Substitutions in a minibinder against EIIABC-Fru

An arginine on a target helix, flanked by acidic side chains from the binder, marks one edge of the site explored here. The target is EIIABC-Fru from Chlorobiales, possibly just one domain of it, and the binder has 64 residues. Every structure and binding outcome below comes from prediction, with nothing measured in the laboratory.

Target sequence: MKIEDLLSEQFIVLQLELTTKSQVIEEMLSIVAEHPGVKDHDKLRQDVLKREKEMSTGIGKQIALPHAKTDAVSSPVLALATLKNEINFESIDNEPVQLIFLLATPEEMLAEHLKLLSRITRLAGQEEIRERLVHAESTKDVMELFEEEEKDFPQI

Starting binder: MSREELEKLIDELAQELVEEAYGDEDDDDDDDDDGDEEAEEIKAMMIFLKRVISIMLFDIEESQ

A model of the two together, with the target as the first chain:
């Protein structure tokens, strides 16, 4: 599997006008509410919030990665959002966030969980790619970006 | 997957992230006066990568 296989335009929302960390996490959960991989949305929400509280997933470079390993999903679930304006996400580096990925993986898929986190940060951590994502106004352009950038990457 | 296998996987992923960060900087001996700016970019990337690795290590601890 690749990021381009997990994302679709339905799970990409761009240029959101949200102002708080709580609003952002709840919006990411709303984006995936109808995802076919989600078995139990209330449990997914609880597991994502619990994980975020234990250690912030705001890792720098304007990126946050709220996520959970959870039996609330039957397959990996991925969403992407961008914010019109940076917000305080309580990030590890104390800098604001503008690019958010939500990742949920089944508990038995821990190796894939690690590989997906690694690939997301490998791509979104590159300044050129991050700037293209943060300023994107078309979900189709975001999909084409991941298809282009993952072209020579192995399957997870 | 055992704890040891997961740690080995994290080490492999960390190595890939490091190679991506440093793969494009082989022109370091061309008399460019940008040396201090490159060193700062490298430090910033290393800090970012350490946070990513910390997230992965934290996630495998929850699995035990």
């Amino acid at each position: 599997m690749k990021i381009e296989d997990l994302l679709s335009e339905q799970f990409i929302v761009l240029q959101l006008e949200l102002t708080t960390k709580s609003q952002v996490i709840e919006e990411m959960l709303s984006i995936v509410a109808e995802h076919p991989g989600v078995k139990d949305h209330d449990k997914l929400r609880q597991d994502v919030l619990k994980r975020e509280k234990e250690m912030s997933t705001g890792i720098g470079k304007q990126i946050a990665l709220p996520h959970a390993k959870t039996d609330a999903v039957s397959s990996p679930v991925l969403a992407l959002a961008t914010l019109k304006n940076e917000i305080n996400f309580e990030s590890i580096d104390n800098e604001p966030v503008q690019l958010i990925f939500l990742l949920a993986t089944p508990e038995e898929m821990l190796a894939e969980h690690l590989k997906l986190l690694s690939r997301i940060t490998r791509l979104a951590g590159q300044e050129e790619i991050r700037e293209r994502l943060v300023h994107a106004e078309s979900t189709k352009d975001v999909m084409e970006l991941f298809e282009e950038e993952e072209k020579d990457f192995p399957q997870i | 997957m055992s704890r040891e296998e997961l740690e080995k996987l994290i080490d492999e992923l960390a190595q890939e992230l490091v190679e991506e960060a440093y793969g494009d900087e082989d022109d370091d001996d061309d008399d460019d006066d940008d040396g201090d700016e490159e060193a700062e970019e490298i430090k910033a990337m290393m800090i970012f990568l350490k946070r990513v690795i910390s997230i992965m290590l934290f996630d495998i601890e929850e699995s035990q």

The binder's first helix lies along the target helix that carries L110, L114 and that arginine, R122. Its second helix reaches across to target M55, I59, H67 and H113, and an acidic loop joins the two. Each step substitutes binder residues in the baseline, the best design so far, and is compared with it.

Step 1. With L17A/M56L, the design is predicted to bind far worse. In the baseline, binder L17 rests against target R122 and binder M56 against target L114. The variant has no reliable docked structure, so its contacts cannot explain the loss. Alanine may leave too little side chain at 17, but the substitutions are not separated here.

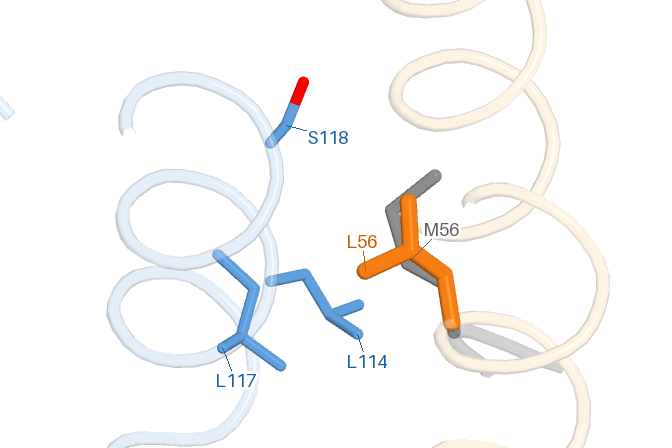
M56L near target L114, L117 and S118, with the old side chain gray, the new one orange and target residues blue. Throughout, dashed lines are the polar contacts of just the one model drawn; the text goes by what most predictions agree on, which may be fewer bonds.

Step 2. L17F/E62P sends computed binding sharply down. F17 still lies against target R122, while P62 gives up the glutamate's position near the like-charged target E54. Elsewhere, binder L6, I10 and M45 lose touch with target L110, L114 and K61, respectively. Proline lacks a backbone NH and may distort the end of the second helix, though phenylalanine could also contribute.

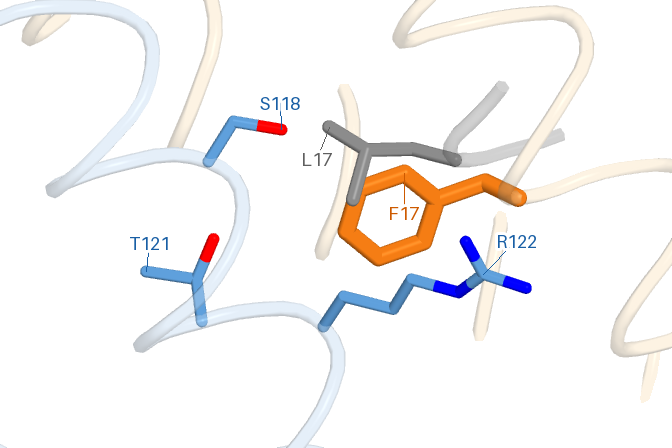
L17F beside target S118, T121 and R122.

Step 3. L17Y/M45S outperforms the baseline in silico and replaces it. Y17 keeps the contact with target R122, although binder E20 stops packing there. S45 only grazes target K61, which methionine had leaned on. An aromatic ring can suit arginine's flat charged group, and serine may suit a polar edge, but neither substitution can take the credit alone.

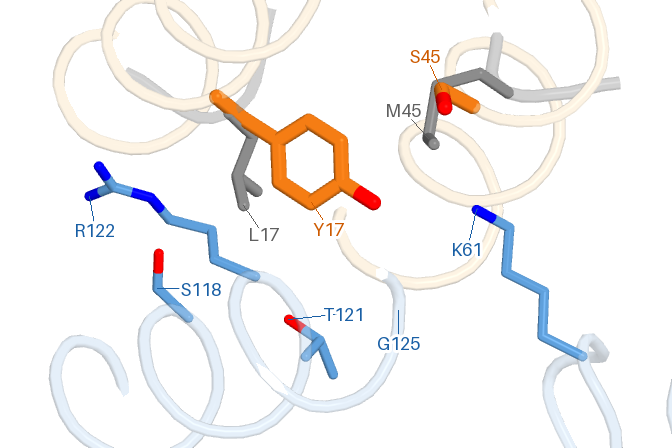
L17Y/M45S with target K61, S118, T121, R122 and G125.

Step 4. D30R/I55M leaves predicted binding about level. Binder position 30, in the loop, makes no lasting target contact with either charge. At binder position 55, methionine keeps isoleucine's contacts with target M55, T57 and I59 and extends to H67 and L117. This largely nonpolar patch appears to accept either side chain, and the longer reach brings no evident benefit.

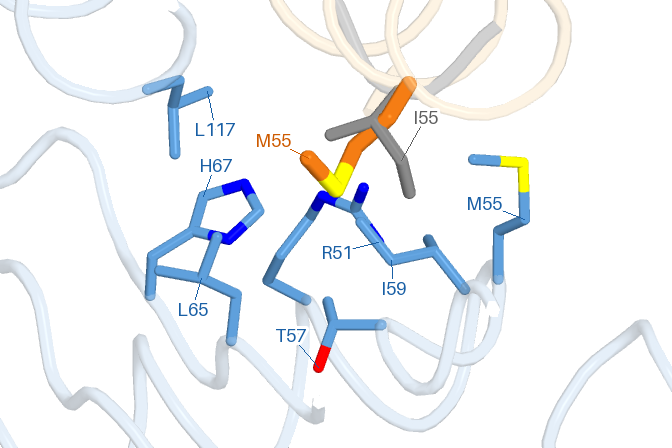
I55M among target M55, T57, I59, H67 and L117.

Step 5. The predicted effect of L9W/D59E is strongly negative. Binder W9 trades leucine's contact with target A111 for S118. Binder E59 keeps the salt bridge to target R51 and adds one to K69, but loses aspartate's hydrogen bond to H113. Meanwhile, binder L6 leaves target L110, and binder I10 and L13 leave target L114. The larger side chains may pry the first helix off this leucine surface, though their separate effects are unknown.

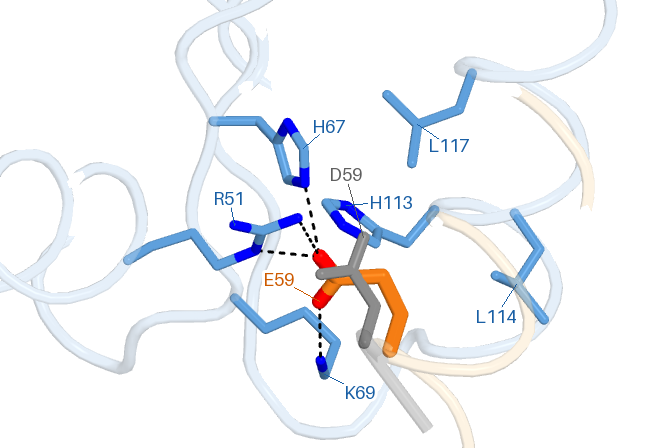
D59E with target R51, H67, K69 and H113.

Step 6. Computed binding holds steady with L6Y/F58H. Binder Y6 spreads from target L110 onto A111 and L114. Binder H58 stays against target R51 and M55 and hydrogen-bonds to E54, where phenylalanine simply packed. Polar rings seem acceptable at these positions, yet the new interactions bring no net gain.

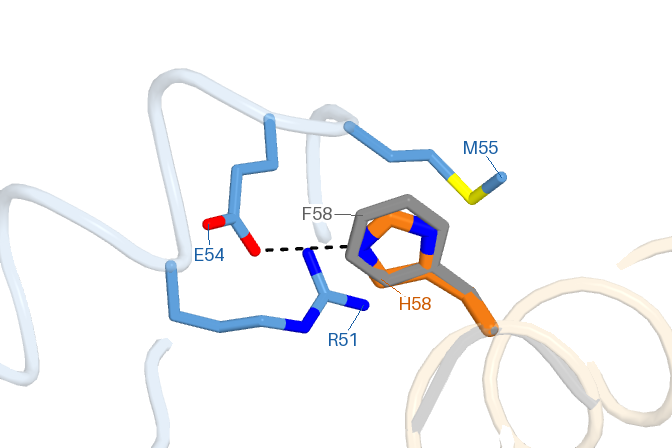
F58H beside target R51, E54 and M55.

Step 7. Y17M/D27E performs much like the baseline in silico. Binder M17 lies against target R122 as tyrosine did, and loop position 27 remains without a stable target contact. An aromatic ring therefore seems unnecessary at 17, which cautions against attributing step 3 to the ring alone.

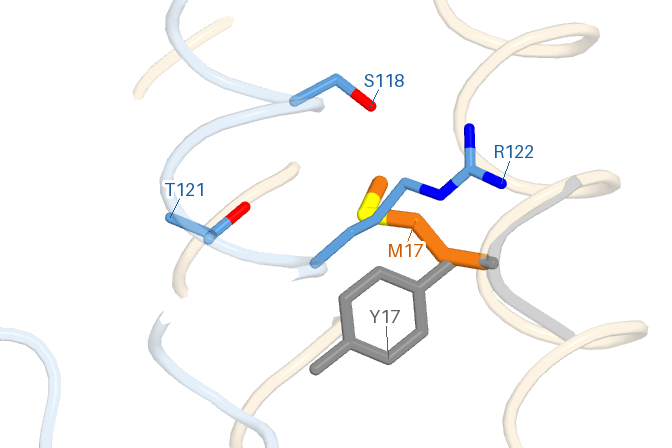
Y17M near target S118, T121 and R122.

Step 8. E20D/A21V is predicted to bind better and becomes the baseline. Binder D20 preserves the salt bridge to target R122 with a shorter side chain, and V21, like alanine, makes no sustained target contact. These contacts do not explain the gain. A less mobile salt bridge or altered packing within the binder is possible, and the pair is not tested separately.

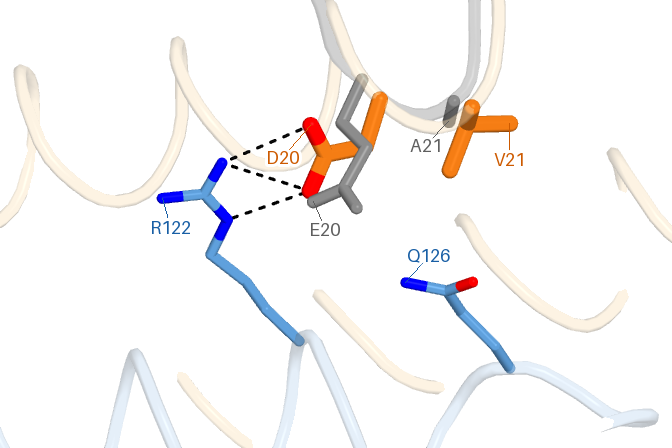
E20D/A21V near target R122 and Q126.

Step 9. R51D/F58H makes little difference to predicted binding. Binder R51 had hydrogen-bonded to the backbone of target I59 and rested on I59, I92 and D93. Aspartate retains only the packing against I59 and I92. Binder H58 again hydrogen-bonds to target E54. Tolerance of this charge reversal suggests that the binder's arginine is dispensable.

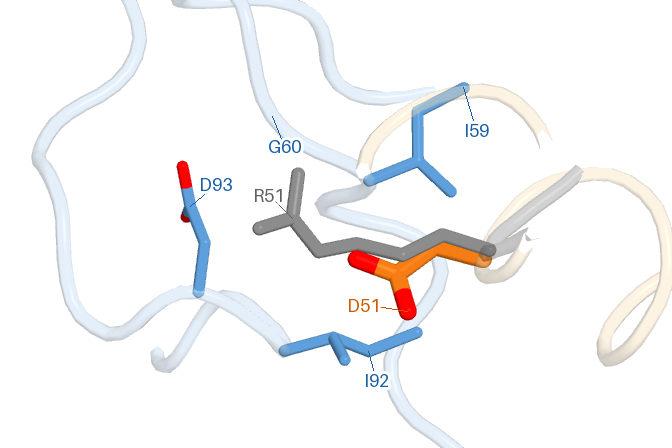
R51D beside target I59, G60, I92 and D93.

Step 10. F48K/R51L is a much poorer predicted binder. Binder F48 had nestled among target I59, G60, K61, I63, T121 and G125. Neither K48 nor L51 holds a target contact, and the binder shifts, with I10 leaving target L114 and V52 leaving target T121. Since position 51 tolerates aspartate, the likelier cause is putting a charged lysine where a ring covered largely nonpolar surface.

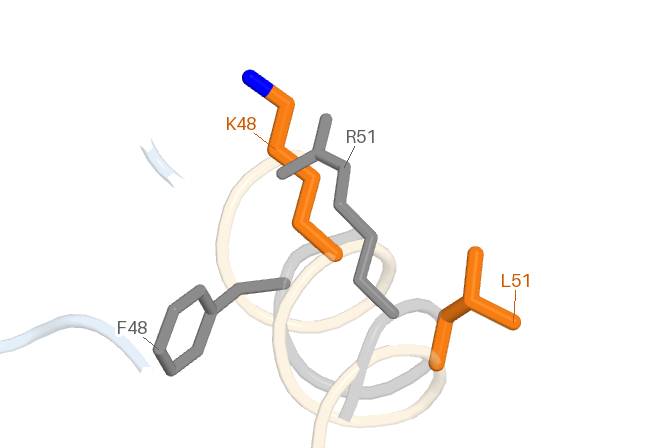
F48K/R51L, with the old binder overlaid on the new pose and no target residue near enough to draw.

Step 11. The predicted effect of D29A/M56L is neutral. Loop position 29 has no persistent target contact before or after. In the current baseline, binder M56 touches target L114, L117 and S118, and leucine keeps the hydrophobic pair while losing S118. This tolerance points toward L17A as the problem in step 1, although the surrounding sequence has since changed.

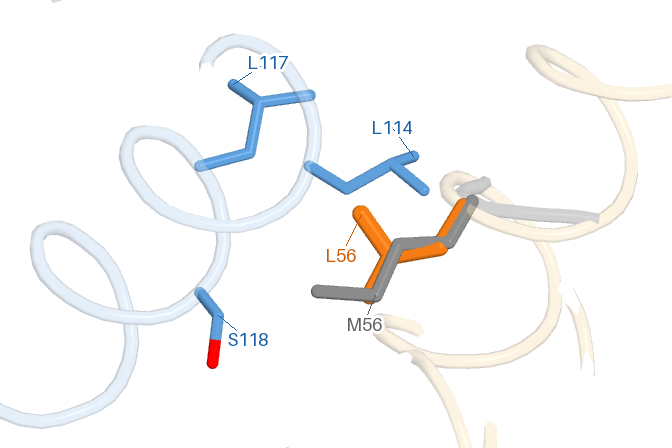
M56L against target L114, L117 and S118.

Step 12. Y17Q/F58E is predicted to bind about as well as the baseline. Binder Q17 stays on target R122 and adds hydrogen bonds to S118 and T121. Binder E58 still rests on target R51 and M55 but brings a like charge near E54. Binder E62 gains a salt bridge to target R51, while binder M56 slips off target L117 and S118. Gains and losses may cancel.

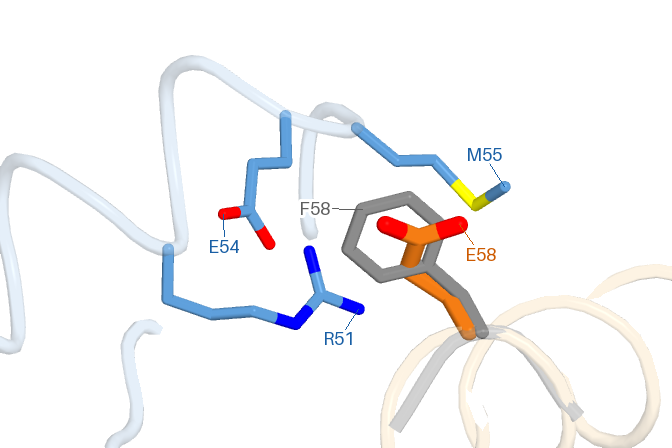
F58E beside target R51, E54 and M55.

Step 13. E16D/V52G underperforms in silico. Binder D16 keeps the salt bridge to target R122, but G52 loses valine's contact with target T121. Nearby, binder I55 leaves target M55, and binder M56 leaves target L117 and S118. Glycine removes a side chain and tends to destabilize helices, making it the more plausible cause, though E16D may contribute.

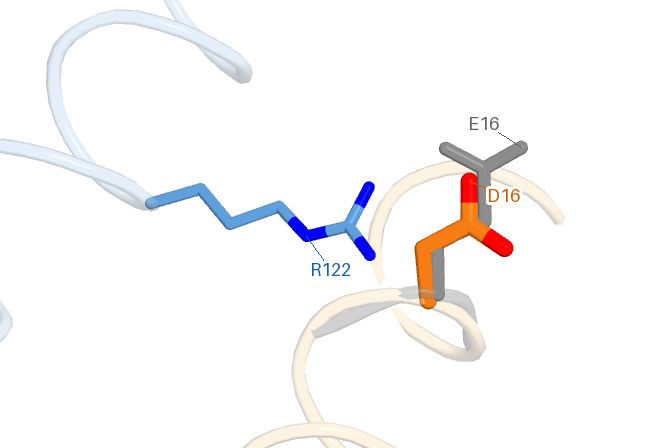
E16D next to target R122.

Step 14. F48Y/E62Q produces no clear change in computed binding. Binder Y48 keeps all of phenylalanine's contacts and adds a hydrogen bond to the backbone of target T121. Binder Q62 removes the like-charge pairing with target E54 and only brushes E54 and K69. Set beside step 10, this suggests that the ring matters at 48 and the hydroxyl is optional.

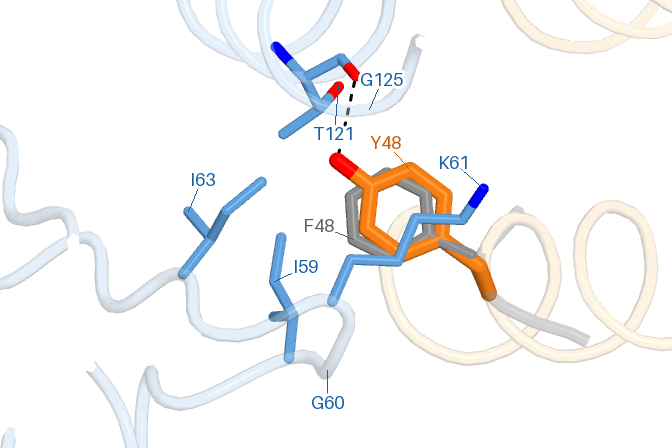
F48Y among target I59, G60, K61, I63, T121 and G125.

Step 15. With R51K/I60L, predicted binding is essentially unchanged. Binder K51 forms a salt bridge with target D93 but gives up target I92 and the hydrogen bond to the I59 backbone. Binder L60 only skims target L110, whereas isoleucine sat against L110 and L114. Both positions seem to allow a conservative replacement.

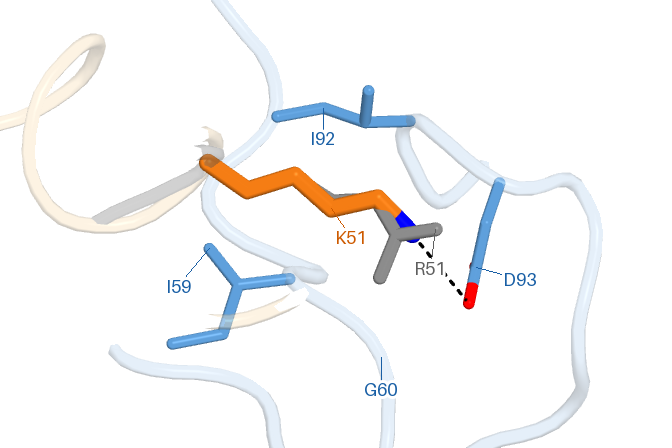
R51K near target I59, G60, I92 and D93.

Step 16. E41K/D59L roughly matches the baseline in silico. Binder K41 turns a like-charge encounter with target E127 into a salt bridge. Binder L59 loses aspartate's polar bonds to target R51, H67, K69 and H113, and lies against H67, H113 and L114. Either that polar network is replaceable by nonpolar contact, or the new salt bridge offsets its loss.

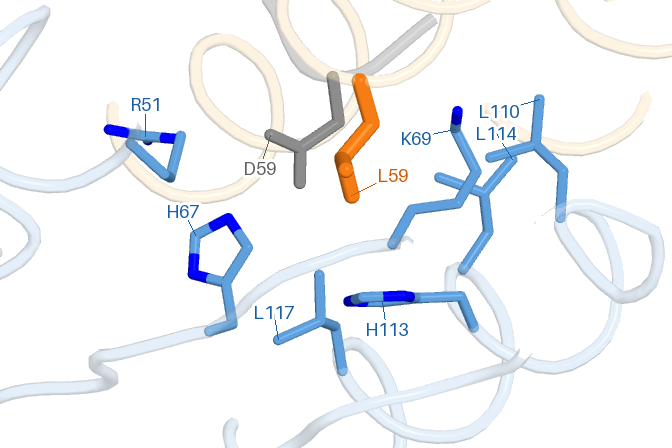
D59L with target R51, H67, K69, H113 and L114.

The best design comes from step 8 and carries L17Y/E20D/A21V/M45S. It is predicted to bind better than the starting binder, and its interface is modelled with confidence.

Final binder: MSREELEKLIDELAQEYVEDVYGDEDDDDDDDDDGDEEAEEIKASMIFLKRVISIMLFDIEESQ

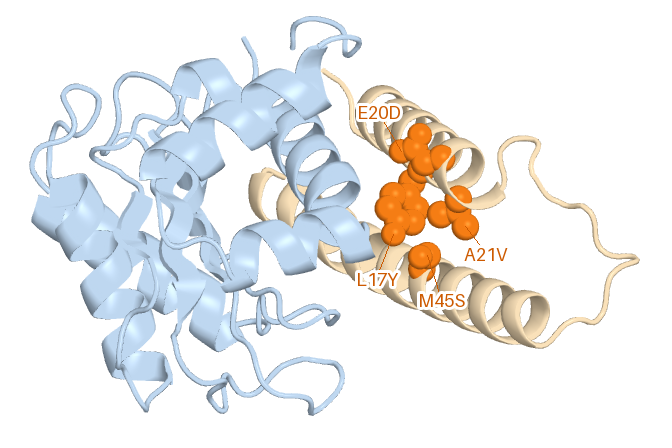
The final complex, with the target pale blue, the binder pale orange and side chains that differ from the start as orange spheres.

For this target, the predictions favor an aromatic ring, phenylalanine or tyrosine, at binder position 48, between target I59 and T121. They also favor keeping hydrophobic side chains at binder positions 6, 9, 10, 13, 56 and 60 over the target's L110 to S118 surface, with valine at 52 and isoleucine or methionine at 55. Around target R122, the preferred design has acids at binder positions 16 and 20, valine at 21 and a substantial side chain at 17, where tyrosine, methionine and glutamine all appear workable. It also has a small serine at 45.

Binder positions 51 and 58 and the tested loop positions are permissive, and added hydrogen bonds or salt bridges do not reliably raise computed binding. Position 59 accepts aspartate or, alongside E41K, leucine. The predictions argue against alanine at 17, lysine at 48, glycine at 52, proline at 62, and tryptophan at 9 combined with glutamate at 59. Each of these warnings is an inference from paired substitutions.